The surface covered by this binder runs across the strands of a Bacillales transposase IS200-like domain-containing protein and onto the helices and loops beside them. It offers exposed tyrosines, backbone groups available for hydrogen bonding, and many arginines. The binder is a 63-residue miniprotein with two helices joined by a long loop rich in serine and aspartate.

Target sequence: MARQRRRWHPDRFHHVIMRGNNRRNIYQHPADFSAFFRSLSYAYSKHPFSIVAYCVMSNHYHLLIRSPEVPLGKVMSYMNRYFSDYYRRKYEYTGFLYESRYYSDMITNSKGLLTVSRYIHRNPIETTIPMVSRMEQYAYSSFYYYKTAAPSPYPFLDLELLPASLPMKEQQTKHDYCLYCEEEKTKLTVENE

Starting binder: WSKEEEMLRRLMRLTDRFLNADSSGSDSGSDSVRSFDDDDPDNSEYGRAFRQLRRFYRELQAQ

All structures and binding outcomes here were predicted by a model, not measured. Each mutant was built on and compared with the reference, the best design up to that point, which was initially the starting binder.

F18K+L19E+R54A came out behind in the prediction. In the reference, binder Phe18 lay against target Ile17 and Tyr103, Leu19 against target Arg19 and His60, and Arg54 formed a salt bridge with target Asp105. The mutant could not be placed reliably, so its contacts are unknown. Putting charges at two hydrophobic positions is a plausible cause, though the mutations were not separated.

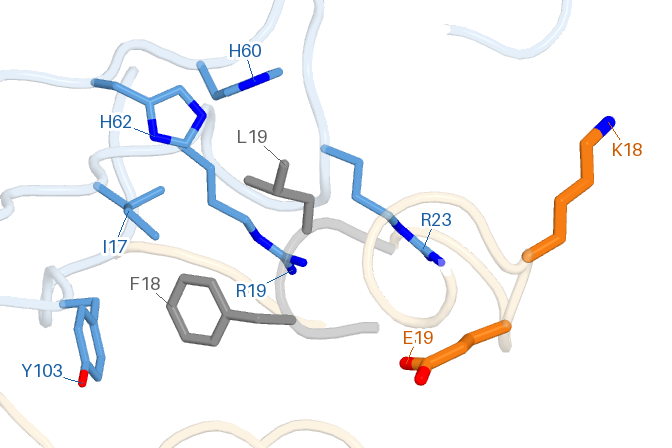
L19E and F18K laid onto the reference pose near target Ile17, Arg19, His60 and Tyr103, with old side chains gray, new ones orange and target residues blue. Only one of the repeated predictions is pictured each time, with dashes for its possible hydrogen bonds; a bond that most other predictions lack is treated as absent in the text.

Q61N increased predicted affinity greatly and became the reference. Near the end of the second helix, binder Gln61 had hydrogen-bonded to target Thr108 and the backbone of Met106. Asparagine kept these bonds, added one to the target's Thr108 backbone and rested against Ile107. The same amide on a shorter side chain apparently fitted this stretch of backbone better.

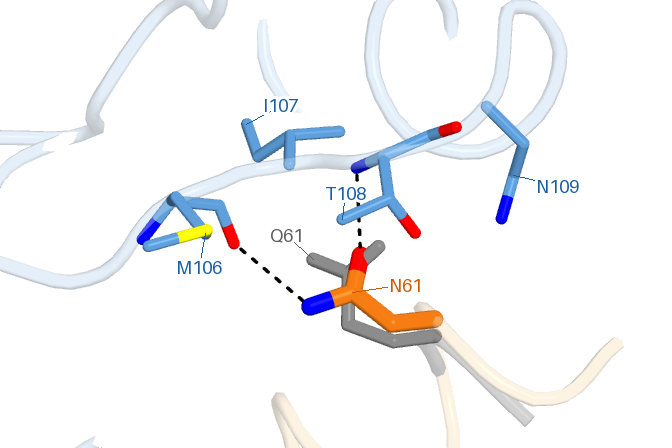
Q61N beside target Met106, Ile107, Thr108 and Asn109.

The predicted effect of L19N was negative. Late in the first helix, the new asparagine kept the backbone bond to target Arg19 and gained a hydrogen bond to His60, but lost leucine's packing against Arg19. Nonpolar contact seems to have been worth more here than an extra polar bond.

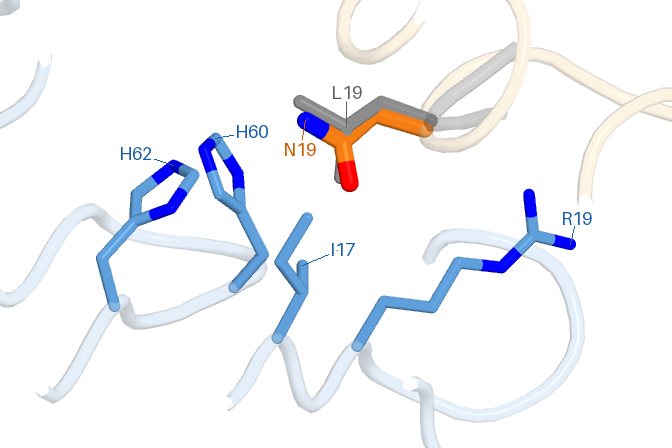
L19N near target Ile17, Arg19, His60 and His62.

M12R+F36W left predicted affinity about the same, and the reference stood. In the first helix, Arg12 retained methionine's contacts with target Tyr119 and Glu126, adding a salt bridge to Glu126 and a hydrogen bond to Asn123. In the binder loop, Trp36 leaned on target Arg101, whereas phenylalanine had grazed Tyr102. The extra contacts brought no evident net benefit.

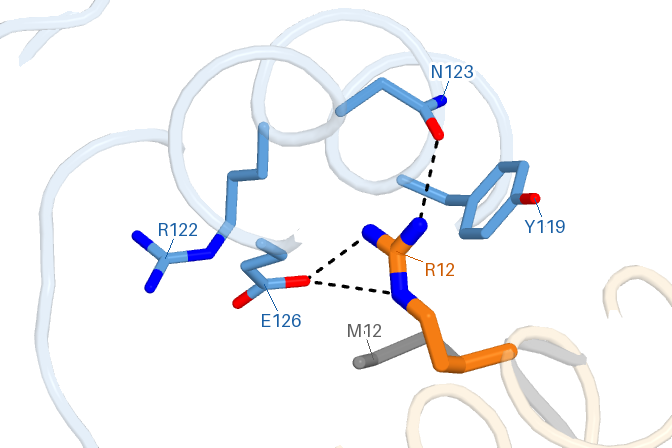
M12R facing target Tyr119, Arg122, Asn123 and Glu126.

A21Y was expected to be a weaker binder. At the start of the loop, the backbone of Ala21 had bonded to target Arg19 and Arg23. Tyrosine kept only the Arg19 bond, and binder Tyr46 lost its packing against target Arg19 and Glu99. The bulky ring may have disturbed the local fit.

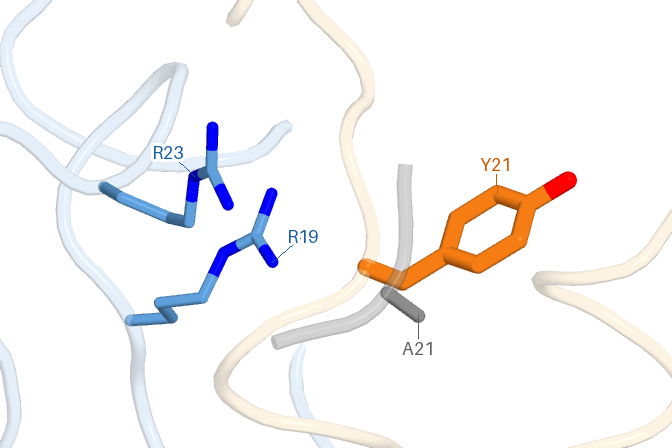
A21Y next to target Arg19 and Arg23.

V33F+S35E was predicted to be tolerated, but was not kept. In the loop, Val33 had touched target Met18, Ser100 and Tyr102; phenylalanine gave up Ser100 and reached Met76, Asn80 and Tyr98. Binder Glu35 added target Arg6 and Ser104 to serine's contact with Tyr102. Covering more surface was not enough to move the prediction.

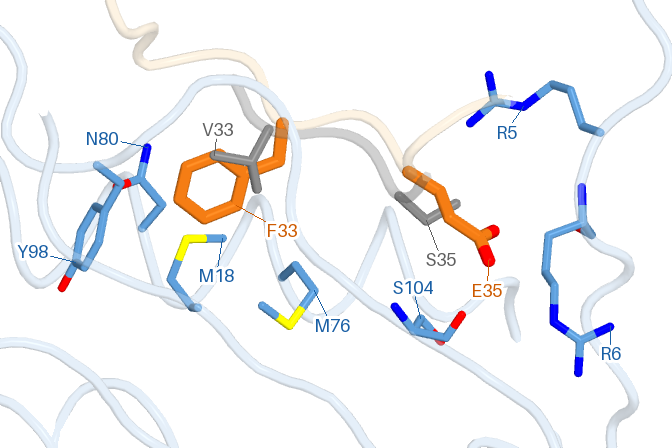
V33F and S35E among target Arg6, Met18, Met76, Asn80, Tyr98 and Ser104.

With W1M+V33L+N61D, predicted affinity decreased. The binder's first residue lost contact with target Lys185, while Leu33 reached target Met76 and Asn80. Binder Asp61 still bonded to target Thr108 but lost the bonds to the Met106 and Thr108 backbone. Aspartate lacks asparagine's hydrogen-bond donor, which could explain the decline, although the other mutations may have contributed.

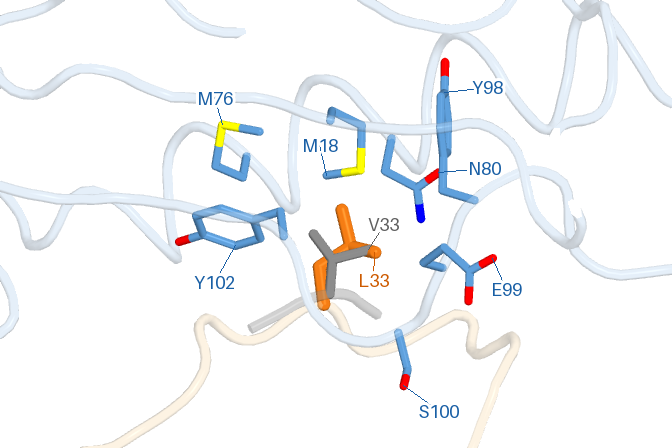
V33L near target Met18, Met76, Asn80 and Tyr102.

D38E came out level with the reference in the prediction and was set aside. This loop residue traded a salt bridge with target Arg7 for one with Arg3. With several arginines near the target's N-terminus, either acid could apparently find a partner.

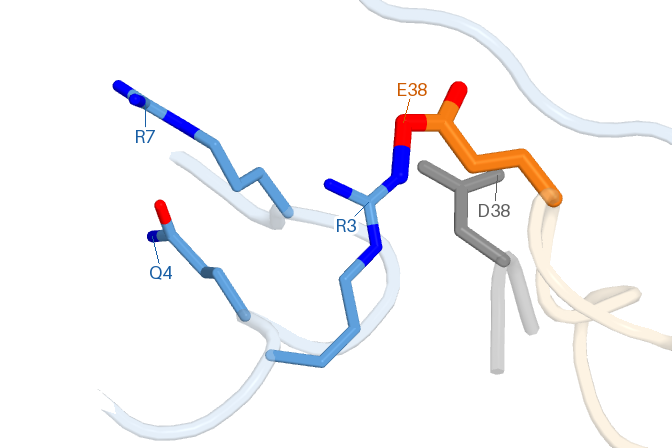
D38E alongside target Arg3, Gln4 and Arg7.

F36D+N61T was predicted to be severely damaging. Binder position 36 lost only a faint contact with target Tyr102. Thr61, however, touched target Thr108 without making any of asparagine's hydrogen bonds, and salt bridges to target Arg118 and Arg101 disappeared elsewhere. The lost bonds at position 61 are the likelier cause, given how much that position had mattered on its own.

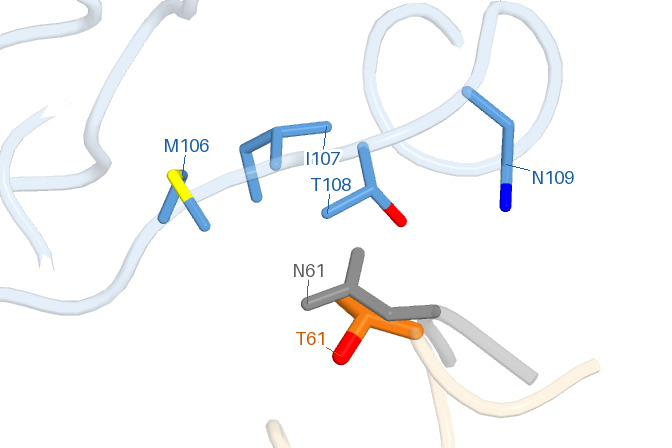
N61T beside target Met106, Ile107, Thr108 and Asn109.

L8Y+V33Q came out ahead in the prediction, and both mutations entered the reference. In the first helix, Leu8 had touched only target Tyr119. Tyrosine also lay along Arg118 and Arg122 and hydrogen-bonded to Arg122 and Glu126. Binder Gln33 left valine's contacts and merely brushed target Ser77 and Arg81. A ring with a polar tip plausibly suited the charged target helix, but Tyr8 was not tested alone.

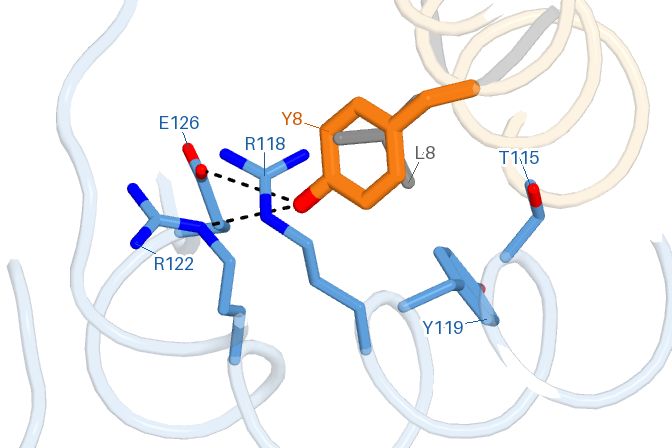
L8Y facing target Thr115, Arg118, Tyr119, Arg122 and Glu126.

The predicted effect of F36D+R54S was neutral, so the reference stayed. Asp36 lost phenylalanine's contact with target Tyr102 and only skimmed Arg101. In the second helix, Ser54 kept a backbone bond to target Tyr103 but lost arginine's contacts with Arg7, Ser104 and Asp105. Perhaps repulsion from target Arg7 had been offsetting the salt bridge to Asp105.

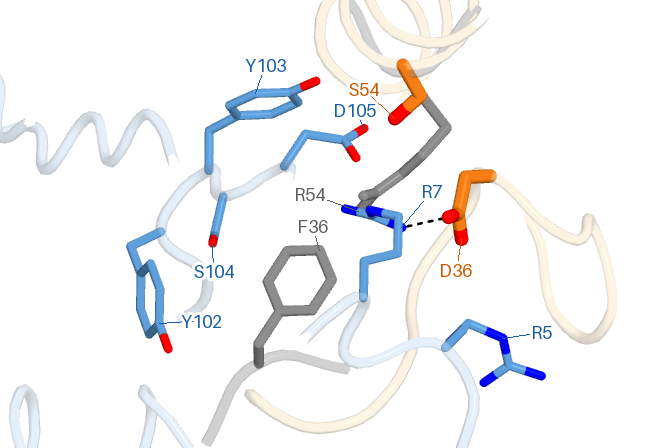
R54S and F36D near target Arg7, Tyr102, Tyr103, Ser104 and Asp105.

W1M+S35E+Y46Q was expected to be a stronger binder and became the reference. Met1 gave up tryptophan's contacts with target Lys185 and Thr186. Glu35 settled against target Arg7, Tyr102 and Ser104, whereas serine had hardly engaged the target. In the second helix, Gln46 replaced tyrosine's contacts with target Arg19, Glu99 and Arg101 with a hydrogen bond to Glu99. The contacts do not single out a cause, and both W1M and S35E had appeared before in mutants that brought no gain.

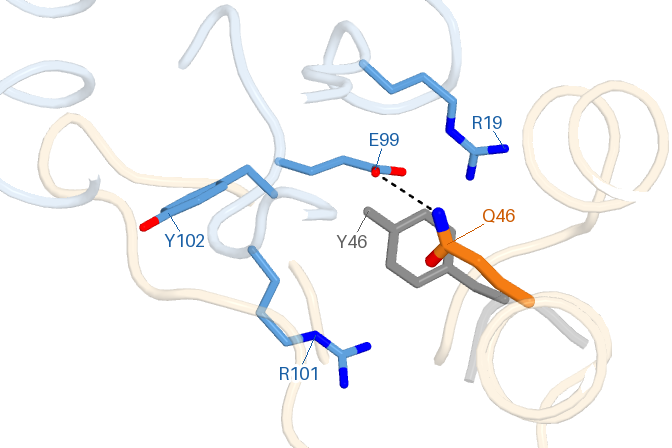
Y46Q near target Arg19, Glu99, Arg101 and Tyr102.

L11V+R34G+R54V decreased predicted affinity. In the first helix, Leu11 had reached target Thr115, Val116 and Tyr119, but valine reached only Tyr119. In the loop, Gly34 preserved the backbone pairing with target Ser100 and Tyr102 while losing contact with Arg101. Val54 scarcely met the target. Thinner packing or a more flexible loop could be responsible.

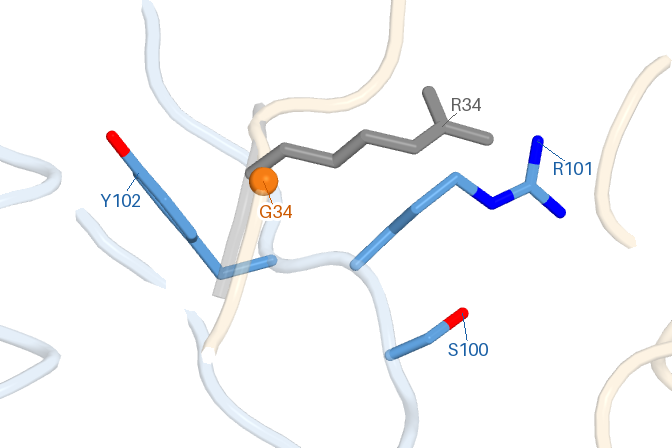
R34G along target Ser100, Arg101 and Tyr102.

F18W+L19Y fell behind in the prediction. Trp18 still lay against target Ile17 and Tyr103 but lost its backbone bond to Arg19, while Tyr19 spread onto target Arg19, Arg23 and Asn59. Binder residues 11, 54 and 61 also lost contacts, suggesting that the larger rings shifted how the helices sat.

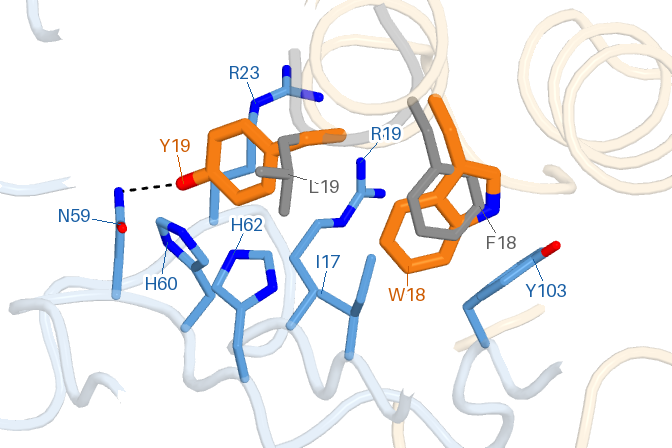
L19Y and F18W among target Ile17, Arg19, Arg23, Asn59, His60 and Tyr103.

For D39S+Q46L, predicted affinity held steady, and neither mutation was kept. Ser39 in the loop lost salt bridges to target Arg3 and Arg5, and Leu46 exchanged the bond to target Glu99 for glancing contacts. Neither polar interaction appeared essential.

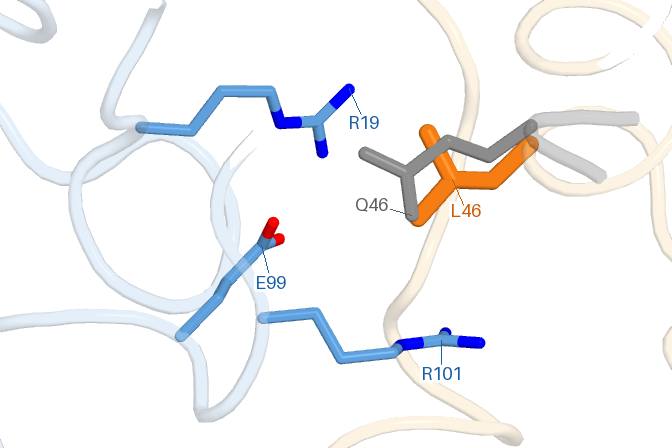
Q46L near target Arg19, Glu99 and Arg101.

S24D+R54G was predicted to be tolerated, without displacing the reference. Loop position 24 had no lasting target contact before or after. Gly54 lost the salt bridge to target Asp105 and the bond to the Ser104 backbone, again suggesting that the binder's arginine contributed little overall.

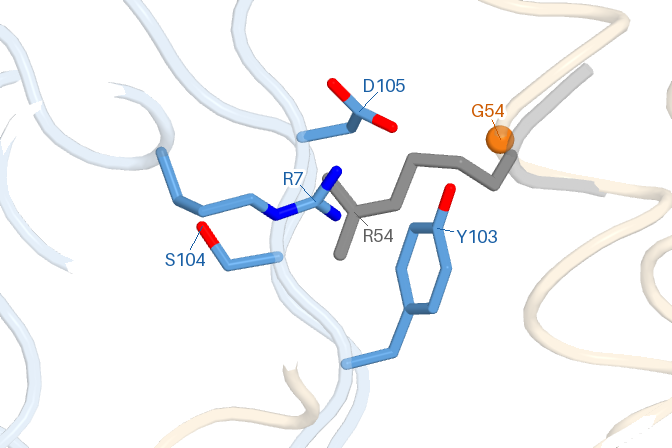
R54G near target Arg7, Tyr103, Ser104 and Asp105.

The best design overall carried W1M+L8Y+V33Q+S35E+Y46Q+Q61N and came out far ahead of the start in the prediction. In its confidently modelled interface, binder Gln33 sat against target Met18, Asn80 and Tyr102, so that side chain's placement varied between models.

Final binder: MSKEEEMYRRLMRLTDRFLNADSSGSDSGSDSQREFDDDDPDNSEQGRAFRQLRRFYRELNAQ

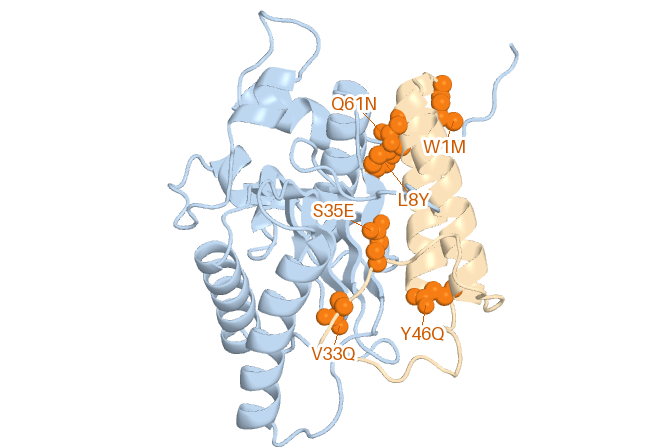
The final complex, with the target pale blue, the binder pale orange and side chains that differ from the start as orange spheres.

Against this target, the predictions most clearly favor asparagine at binder position 61, a short amide that bonds to the backbone of target Met106 and Thr108. They also favor leucine at 19 and a small alanine at 21. Evidence from combined mutations supports phenylalanine at 18 against target Ile17 and Tyr103, with tyrosine at 8 and leucine at 11 around target Tyr119. Binder Tyr57 and the loop's backbone pairing with target Ser100 and Tyr102 featured in both starting and final interfaces, though their worth was not tested.

The predictions were more permissive at binder positions 33, 36, 38, 39 and 54, and glutamate at 35 and glutamine at 46 were favored only as part of a group. They argue against asparagine at 19, a bulky ring at 21, charging or enlarging 18 and 19 together, trimming 11, 34 and 54 together, and any replacement at 61 that gives up its bonds to the target backbone.